Side-chain swaps in a minibinder against a Treponema DUF3793 domain-containing protein

A surface that mixes hydrophobic side chains with arginine and lysine poses a double problem: a binder must cover the nonpolar groups while leaving the charges either solvated or paired. The site considered here, on the helices and strands of a DUF3793 domain-containing protein from Treponema, was such a surface. All structures, and all verdicts on whether a swap strengthened, weakened or preserved binding, were computed rather than measured.

Target sequence: MSFDETIIHCSAPALCGIKPASLFSMNSECYDTGRRKLSEWRGVFAKSGRYLVPLRKSDAMVLFFVFDKILLDGVLGNARTESYLKEKGYPVERGSGAVLAELLHRLAFQESFPHEVGVFLGYPLGDVIAFERGEKNCKLAGLWKVYGGEKEAKRKMALYKSCTEFCAELIRSGVSVPASVQKFTGTQGK

Starting sequence of the 63-residue minibinder: MLIEFDSDEEKQDFIDFAVDYYSDGKPTEEQKKKIEELKKKNYSVAEVFYKLYKIFHGLKINF

Each variant was built from, and compared with, the best design so far, called the baseline. Swaps were carried forward only where stated.

In silico, isoleucine in place of Tyr50 lowered the expected affinity. The tyrosine, in the binder's third helix, had rested against target Ala101 and His105, whereas the variant could not be placed reliably on the target. A shorter, β-branched side chain probably could not reproduce the reach and flat face of the ring.

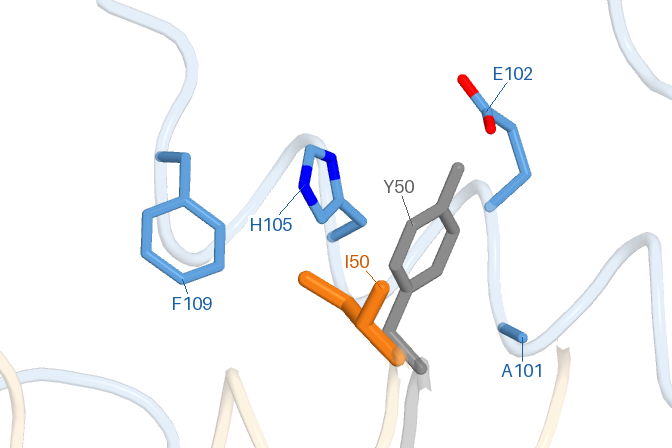
Isoleucine in place of Tyr50, overlaid on the baseline pose, with the old side chain gray, the new one orange, and target Ala101, Glu102, His105 and Phe109 blue. Dashes in these pictures mark polar contacts in a single prediction; a bond that most other predictions lack is treated as absent in the text.

For lysine in place of Glu10, the prediction was, in a word, worse. This first-helix glutamate had only grazed target Ser39 and Arg42, yet no dependable binding mode emerged for the variant. The charge reversal may have introduced repulsion near the target's arginine.

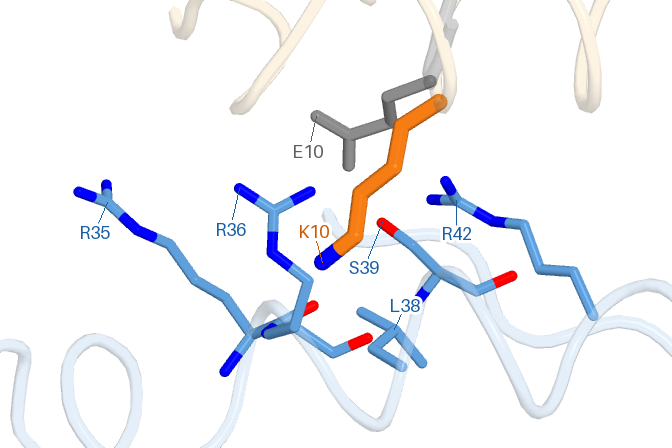
Lysine in place of Glu10, overlaid on the baseline pose near target Arg35, Ser39 and Arg42.

Introducing glutamine in place of Tyr22 and aspartate in place of Tyr53 gave looser predicted binding. Binder Tyr22, in the first helix, had covered target Gly97, and binder Tyr53, in the third, had met target Arg94, Ala98 and Ala101. The variant's position was uncertain. Smaller polar groups plausibly suited this glycine and alanine surface poorly, although the effects of the swaps could not be separated.

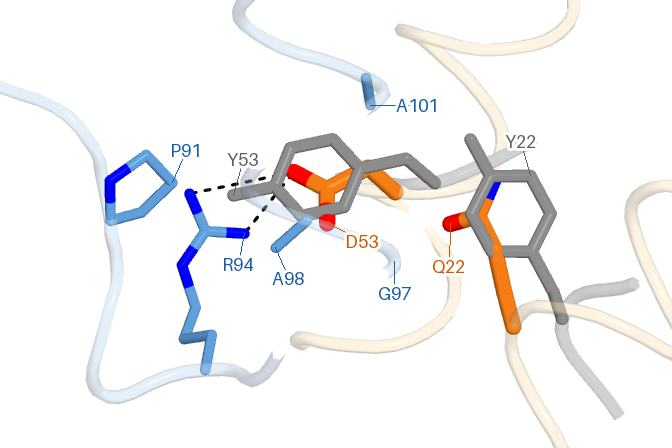
Glutamine in place of Tyr22 and aspartate in place of Tyr53, with target Arg94, Gly97, Ala98 and Ala101.

With phenylalanine in place of Tyr53, the modelled complex showed impaired binding. A ring remained available for target Arg94, Ala98 and Ala101, but the binder no longer had a well-defined orientation. Because only the hydroxyl had been removed, the result suggested that a ring alone was insufficient here.

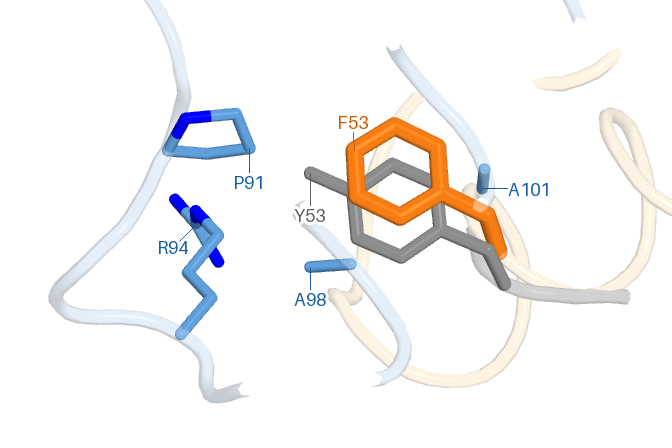
Phenylalanine in place of Tyr53, with target Pro91, Arg94, Ala98 and Ala101.

Threonine in place of Glu10, together with leucine in place of Phe14, amounted to a predicted downgrade. In the binder's first helix, Phe14 had lain against target Arg42 and Val53, while the glutamate had brushed target Ser39 and Arg42. The variant gave no trustworthy arrangement. Loss of the aromatic surface, the negative charge or both could have been responsible.

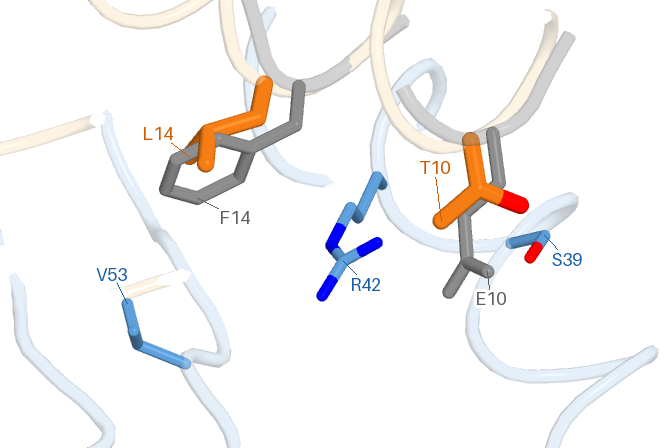
Threonine in place of Glu10 and leucine in place of Phe14, overlaid on the baseline pose near target Ser39, Arg42 and Val53.

Against the baseline, phenylalanine in place of Leu59 likely lost on computed binding. The leucine, in the binder's C-terminal loop, had leaned on target Arg94, and the variant's contacts could not be assigned with confidence. A larger, rigid ring may have fitted less well along the arginine.

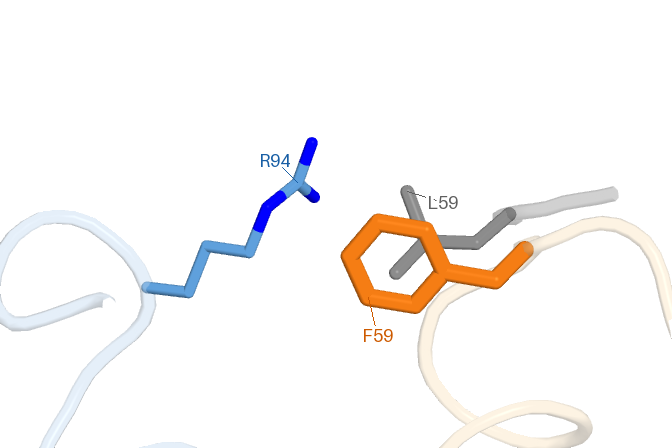
Phenylalanine in place of Leu59, beside target Arg94.

In silico, valine in place of Met1 and tryptophan in place of Phe14 together reduced the expected affinity. Binder Met1 had made a main-chain hydrogen bond with target Lys57, and binder Phe14 had contacted target Arg42 and Val53. The variant had no convincing placement. The indole may have been too bulky, but a cost from the valine could not be excluded.

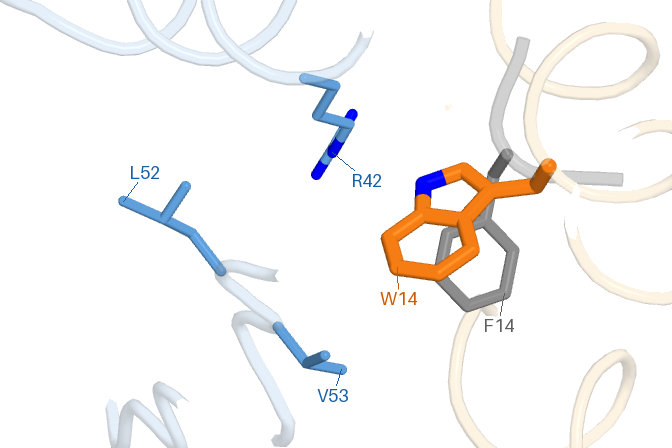
Tryptophan in place of Phe14, with target Arg42, Leu52 and Val53.

Lysine in place of Glu4 with phenylalanine in place of Tyr22 was best summed up as neutral in the prediction. Neither residue at binder loop position 4 touched the target consistently, and the new ring still covered target Gly97. Elsewhere, binder Ile3 gained a main-chain hydrogen bond with target Leu55, and binder Phe17 reached target Phe67, without net benefit. The hydroxyl at position 22 appeared dispensable, at least in this pairing.

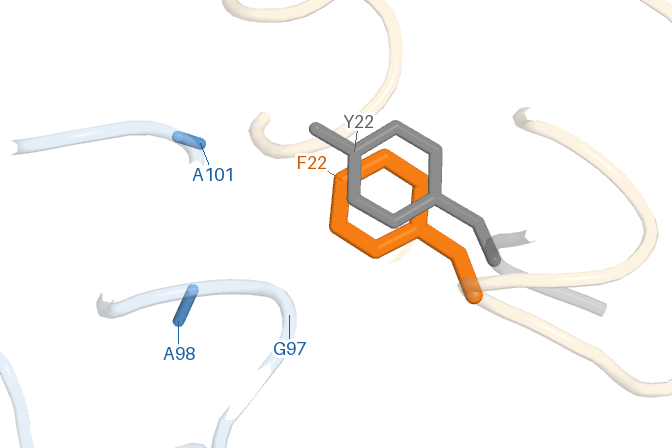
Phenylalanine in place of Tyr22, with target Gly97, Ala98 and Ala101.

When asparagine was introduced in place of Leu2, predicted binding held about steady. In the binder's N-terminal loop, leucine had touched target Ala108 and Phe109, and asparagine kept only the latter contact. A hydrophobic side chain therefore seemed optional at this position.

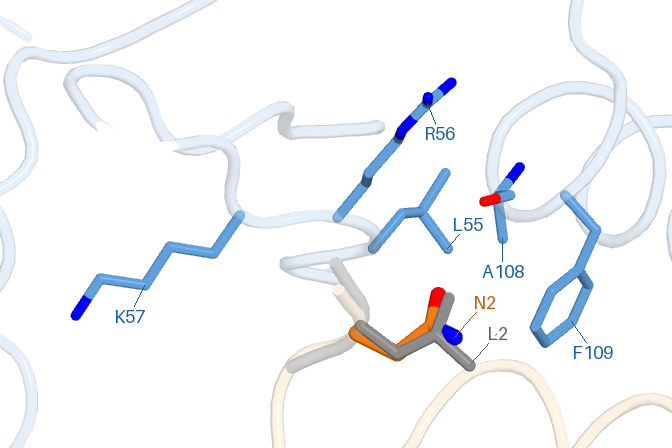
Asparagine in place of Leu2, with target Lys57, Ala108 and Phe109.

Following the introduction of valine in place of Ile3 and lysine in place of Glu37, the complex showed greatly improved predicted binding, and both swaps entered the baseline. In the N-terminal loop, isoleucine had contacted target Pro54, Leu55, Arg56, Lys57 and Val62. Valine kept the stretch from Pro54 to Lys57 and exchanged Val62 for target Tyr31. Position 37, in the binder's second helix, made no lasting target contact before or after.

Elsewhere, binder Phe17 gained contact with target Leu52, and binder Val45 with target Pro54, while binder Asp6 lost its salt bridge to target Arg35. The smaller valine may have let the binder settle differently against the target's strand, but the lysine could have acted indirectly, and neither swap was tested alone.

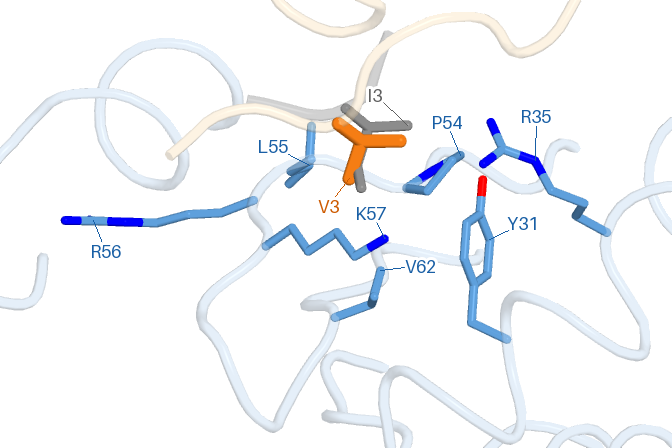
Valine in place of Ile3, with target Tyr31, Pro54, Leu55, Arg56, Lys57 and Val62.

Leucine in place of His57 represented a large downgrade in modelled binding. In the new baseline, this third-helix histidine had both lain against target Arg94 and hydrogen-bonded to its backbone. A leucine side chain could not supply that bond, which may explain why the variant lacked a reliable binding geometry.

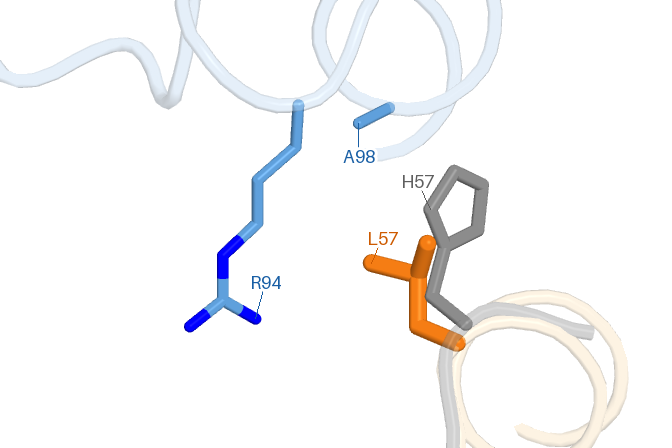
Leucine in place of His57, with target Arg94 and Ala98.

Against the updated baseline, phenylalanine in place of Tyr53 was predicted to lose by a wide margin. Here the tyrosine had formed a hydrogen bond to target Arg94 while covering target Ala98 and Ala101. Without the hydroxyl, the binder's orientation again became uncertain. Losses in both backgrounds supported a polar role for this group.

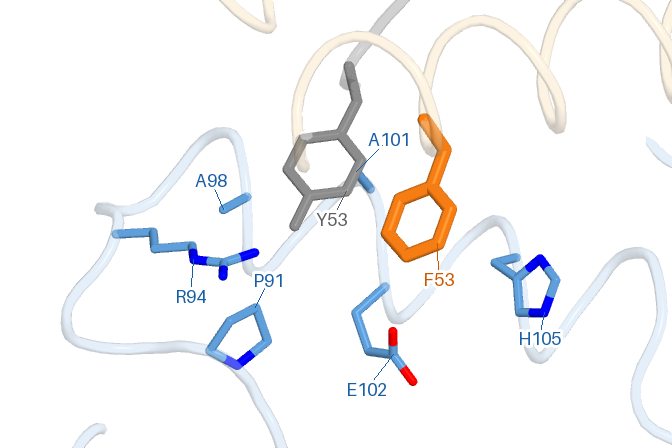
Phenylalanine in place of Tyr53, with target Arg94, Ala98, Ala101 and His105.

In silico, threonine in place of Val3 and arginine in place of Glu10 sharply lowered the expected affinity. The valine had nestled against target Tyr31 and Pro54 through Lys57, and the glutamate had formed a salt bridge with target Arg35 in this baseline. No credible arrangement replaced these contacts. Threonine brought a hydroxyl to a packing position and arginine reversed a paired charge, so either could have contributed. The latter explanation agreed with the earlier result for lysine at position 10.

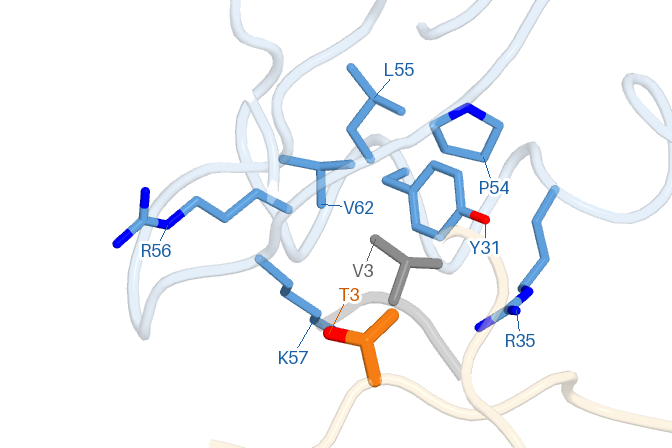
Threonine in place of Val3, overlaid on the baseline pose near target Tyr31, Arg35 and Pro54 through Lys57.

In brief, the prediction for alanine in place of Phe5 was far worse. This binder loop residue had only skimmed target Arg35, yet the variant could not be positioned with any certainty. Its target contacts did not explain the loss, though the ring may have helped to hold the N-terminal loop in shape.

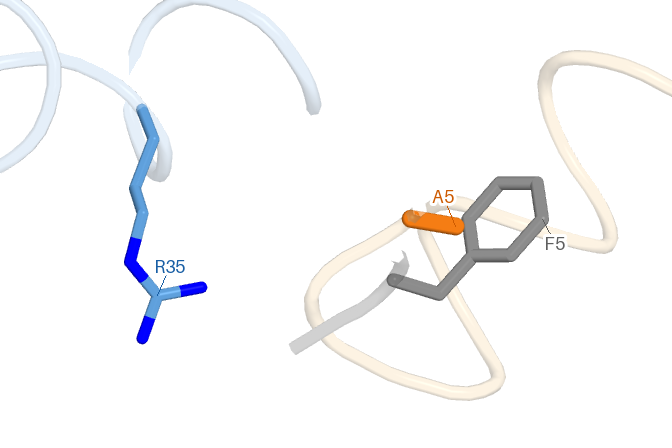
Alanine in place of Phe5, near target Arg35.

Introducing tyrosine in place of Met1 gave much looser computed binding. The binder's first residue retained its main-chain hydrogen bond with target Lys57, and binder Phe17 even gained contact with target Val53. The contacts thus offered no explanation for the decline.

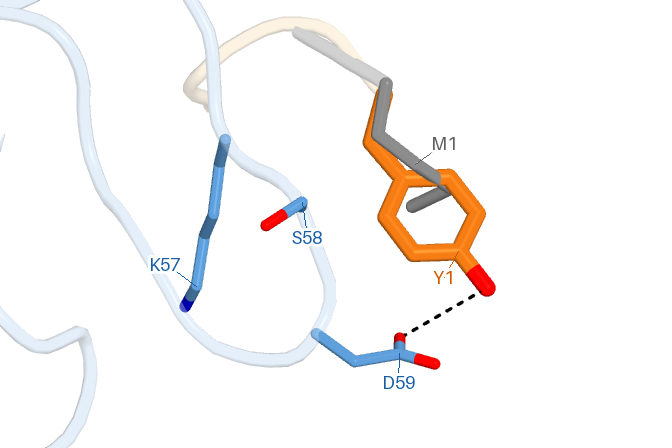
Tyrosine in place of Met1, with target Lys57, Ser58 and Asp59.

With methionine in place of Phe17, the modelled complex showed improved binding, and the swap was carried forward. The first-helix phenylalanine had touched target Arg42, Ala46, Tyr51 and Leu52, of which methionine retained Arg42 and Tyr51. The gain therefore came without broader contact at this position. A flexible, unbranched thioether may have fitted between the target's helix and strand more easily than a rigid ring.

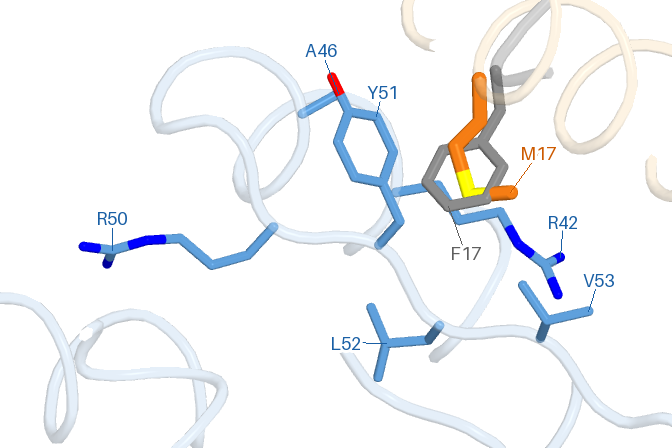
Methionine in place of Phe17, with target Arg42, Ala46, Tyr51 and Leu52.

Glutamate in place of Asp6 could be regarded as a neutral swap for predicted binding. Both acids, in the binder's N-terminal loop, rested against target Arg35, and the longer glutamate added a salt bridge to it. The costs of desolvating and ordering that side chain may have offset the attraction. The baseline kept its aspartate.

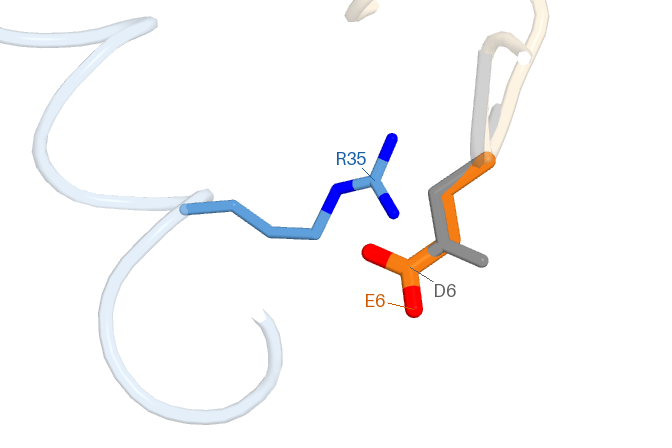
Glutamate in place of Asp6, beside target Arg35.

The best design overall carried valine in place of Ile3, methionine in place of Phe17 and lysine in place of Glu37. It was predicted to bind far better than the starting design, and its interface was modelled with confidence.

Final sequence: MLVEFDSDEEKQDFIDMAVDYYSDGKPTEEQKKKIEKLKKKNYSVAEVFYKLYKIFHGLKINF

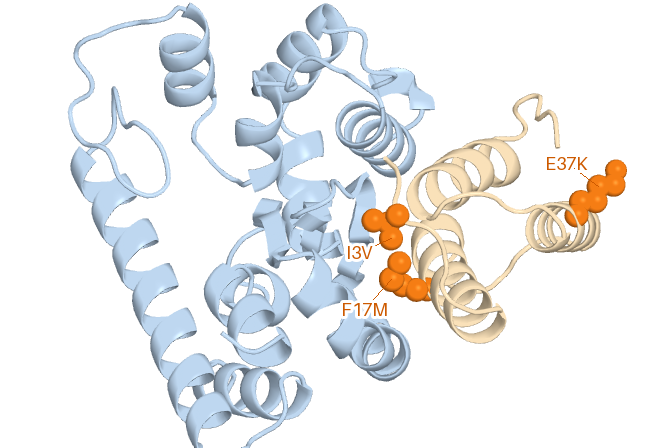
The whole final complex, with the target pale blue, the binder pale orange and the side chains that differ from the start as orange spheres.

Taken together, the predictions favored a binder whose N-terminal loop ran along the target's strand, with main-chain hydrogen bonds from binder Met1 to target Lys57 and from binder Val3 to target Leu55. They preferred methionine to tyrosine at position 1 and phenylalanine to alanine at position 5. A small hydrophobic valine appeared to suit position 3, although its benefit was seen only alongside binder Lys37. In the first helix, they favored an acid at position 10 facing target Arg35 and a flexible methionine at position 17 against target Arg42 and Tyr51. Binder Phe14 covered target Arg42 and Val53, and both variants that replaced it fared worse, though each carried a second swap.

Around target Arg94, the predictions favored rings able to form hydrogen bonds, namely binder Tyr53 and His57, with an aliphatic leucine at position 59. They also favored the aromatic binder Tyr50 over target Ala101 and His105. Binder Tyr21 and Phe49 supplied further nonpolar contact but were never varied, while positions 2, 4, 6 and 22 tolerated the swaps tried. The changes to avoid, by these predictions, were positive charge at position 10, loss of hydrogen bonding at 53 or 57, smaller aliphatic residues at 5 or 50, and aromatic rings at 1 or 59.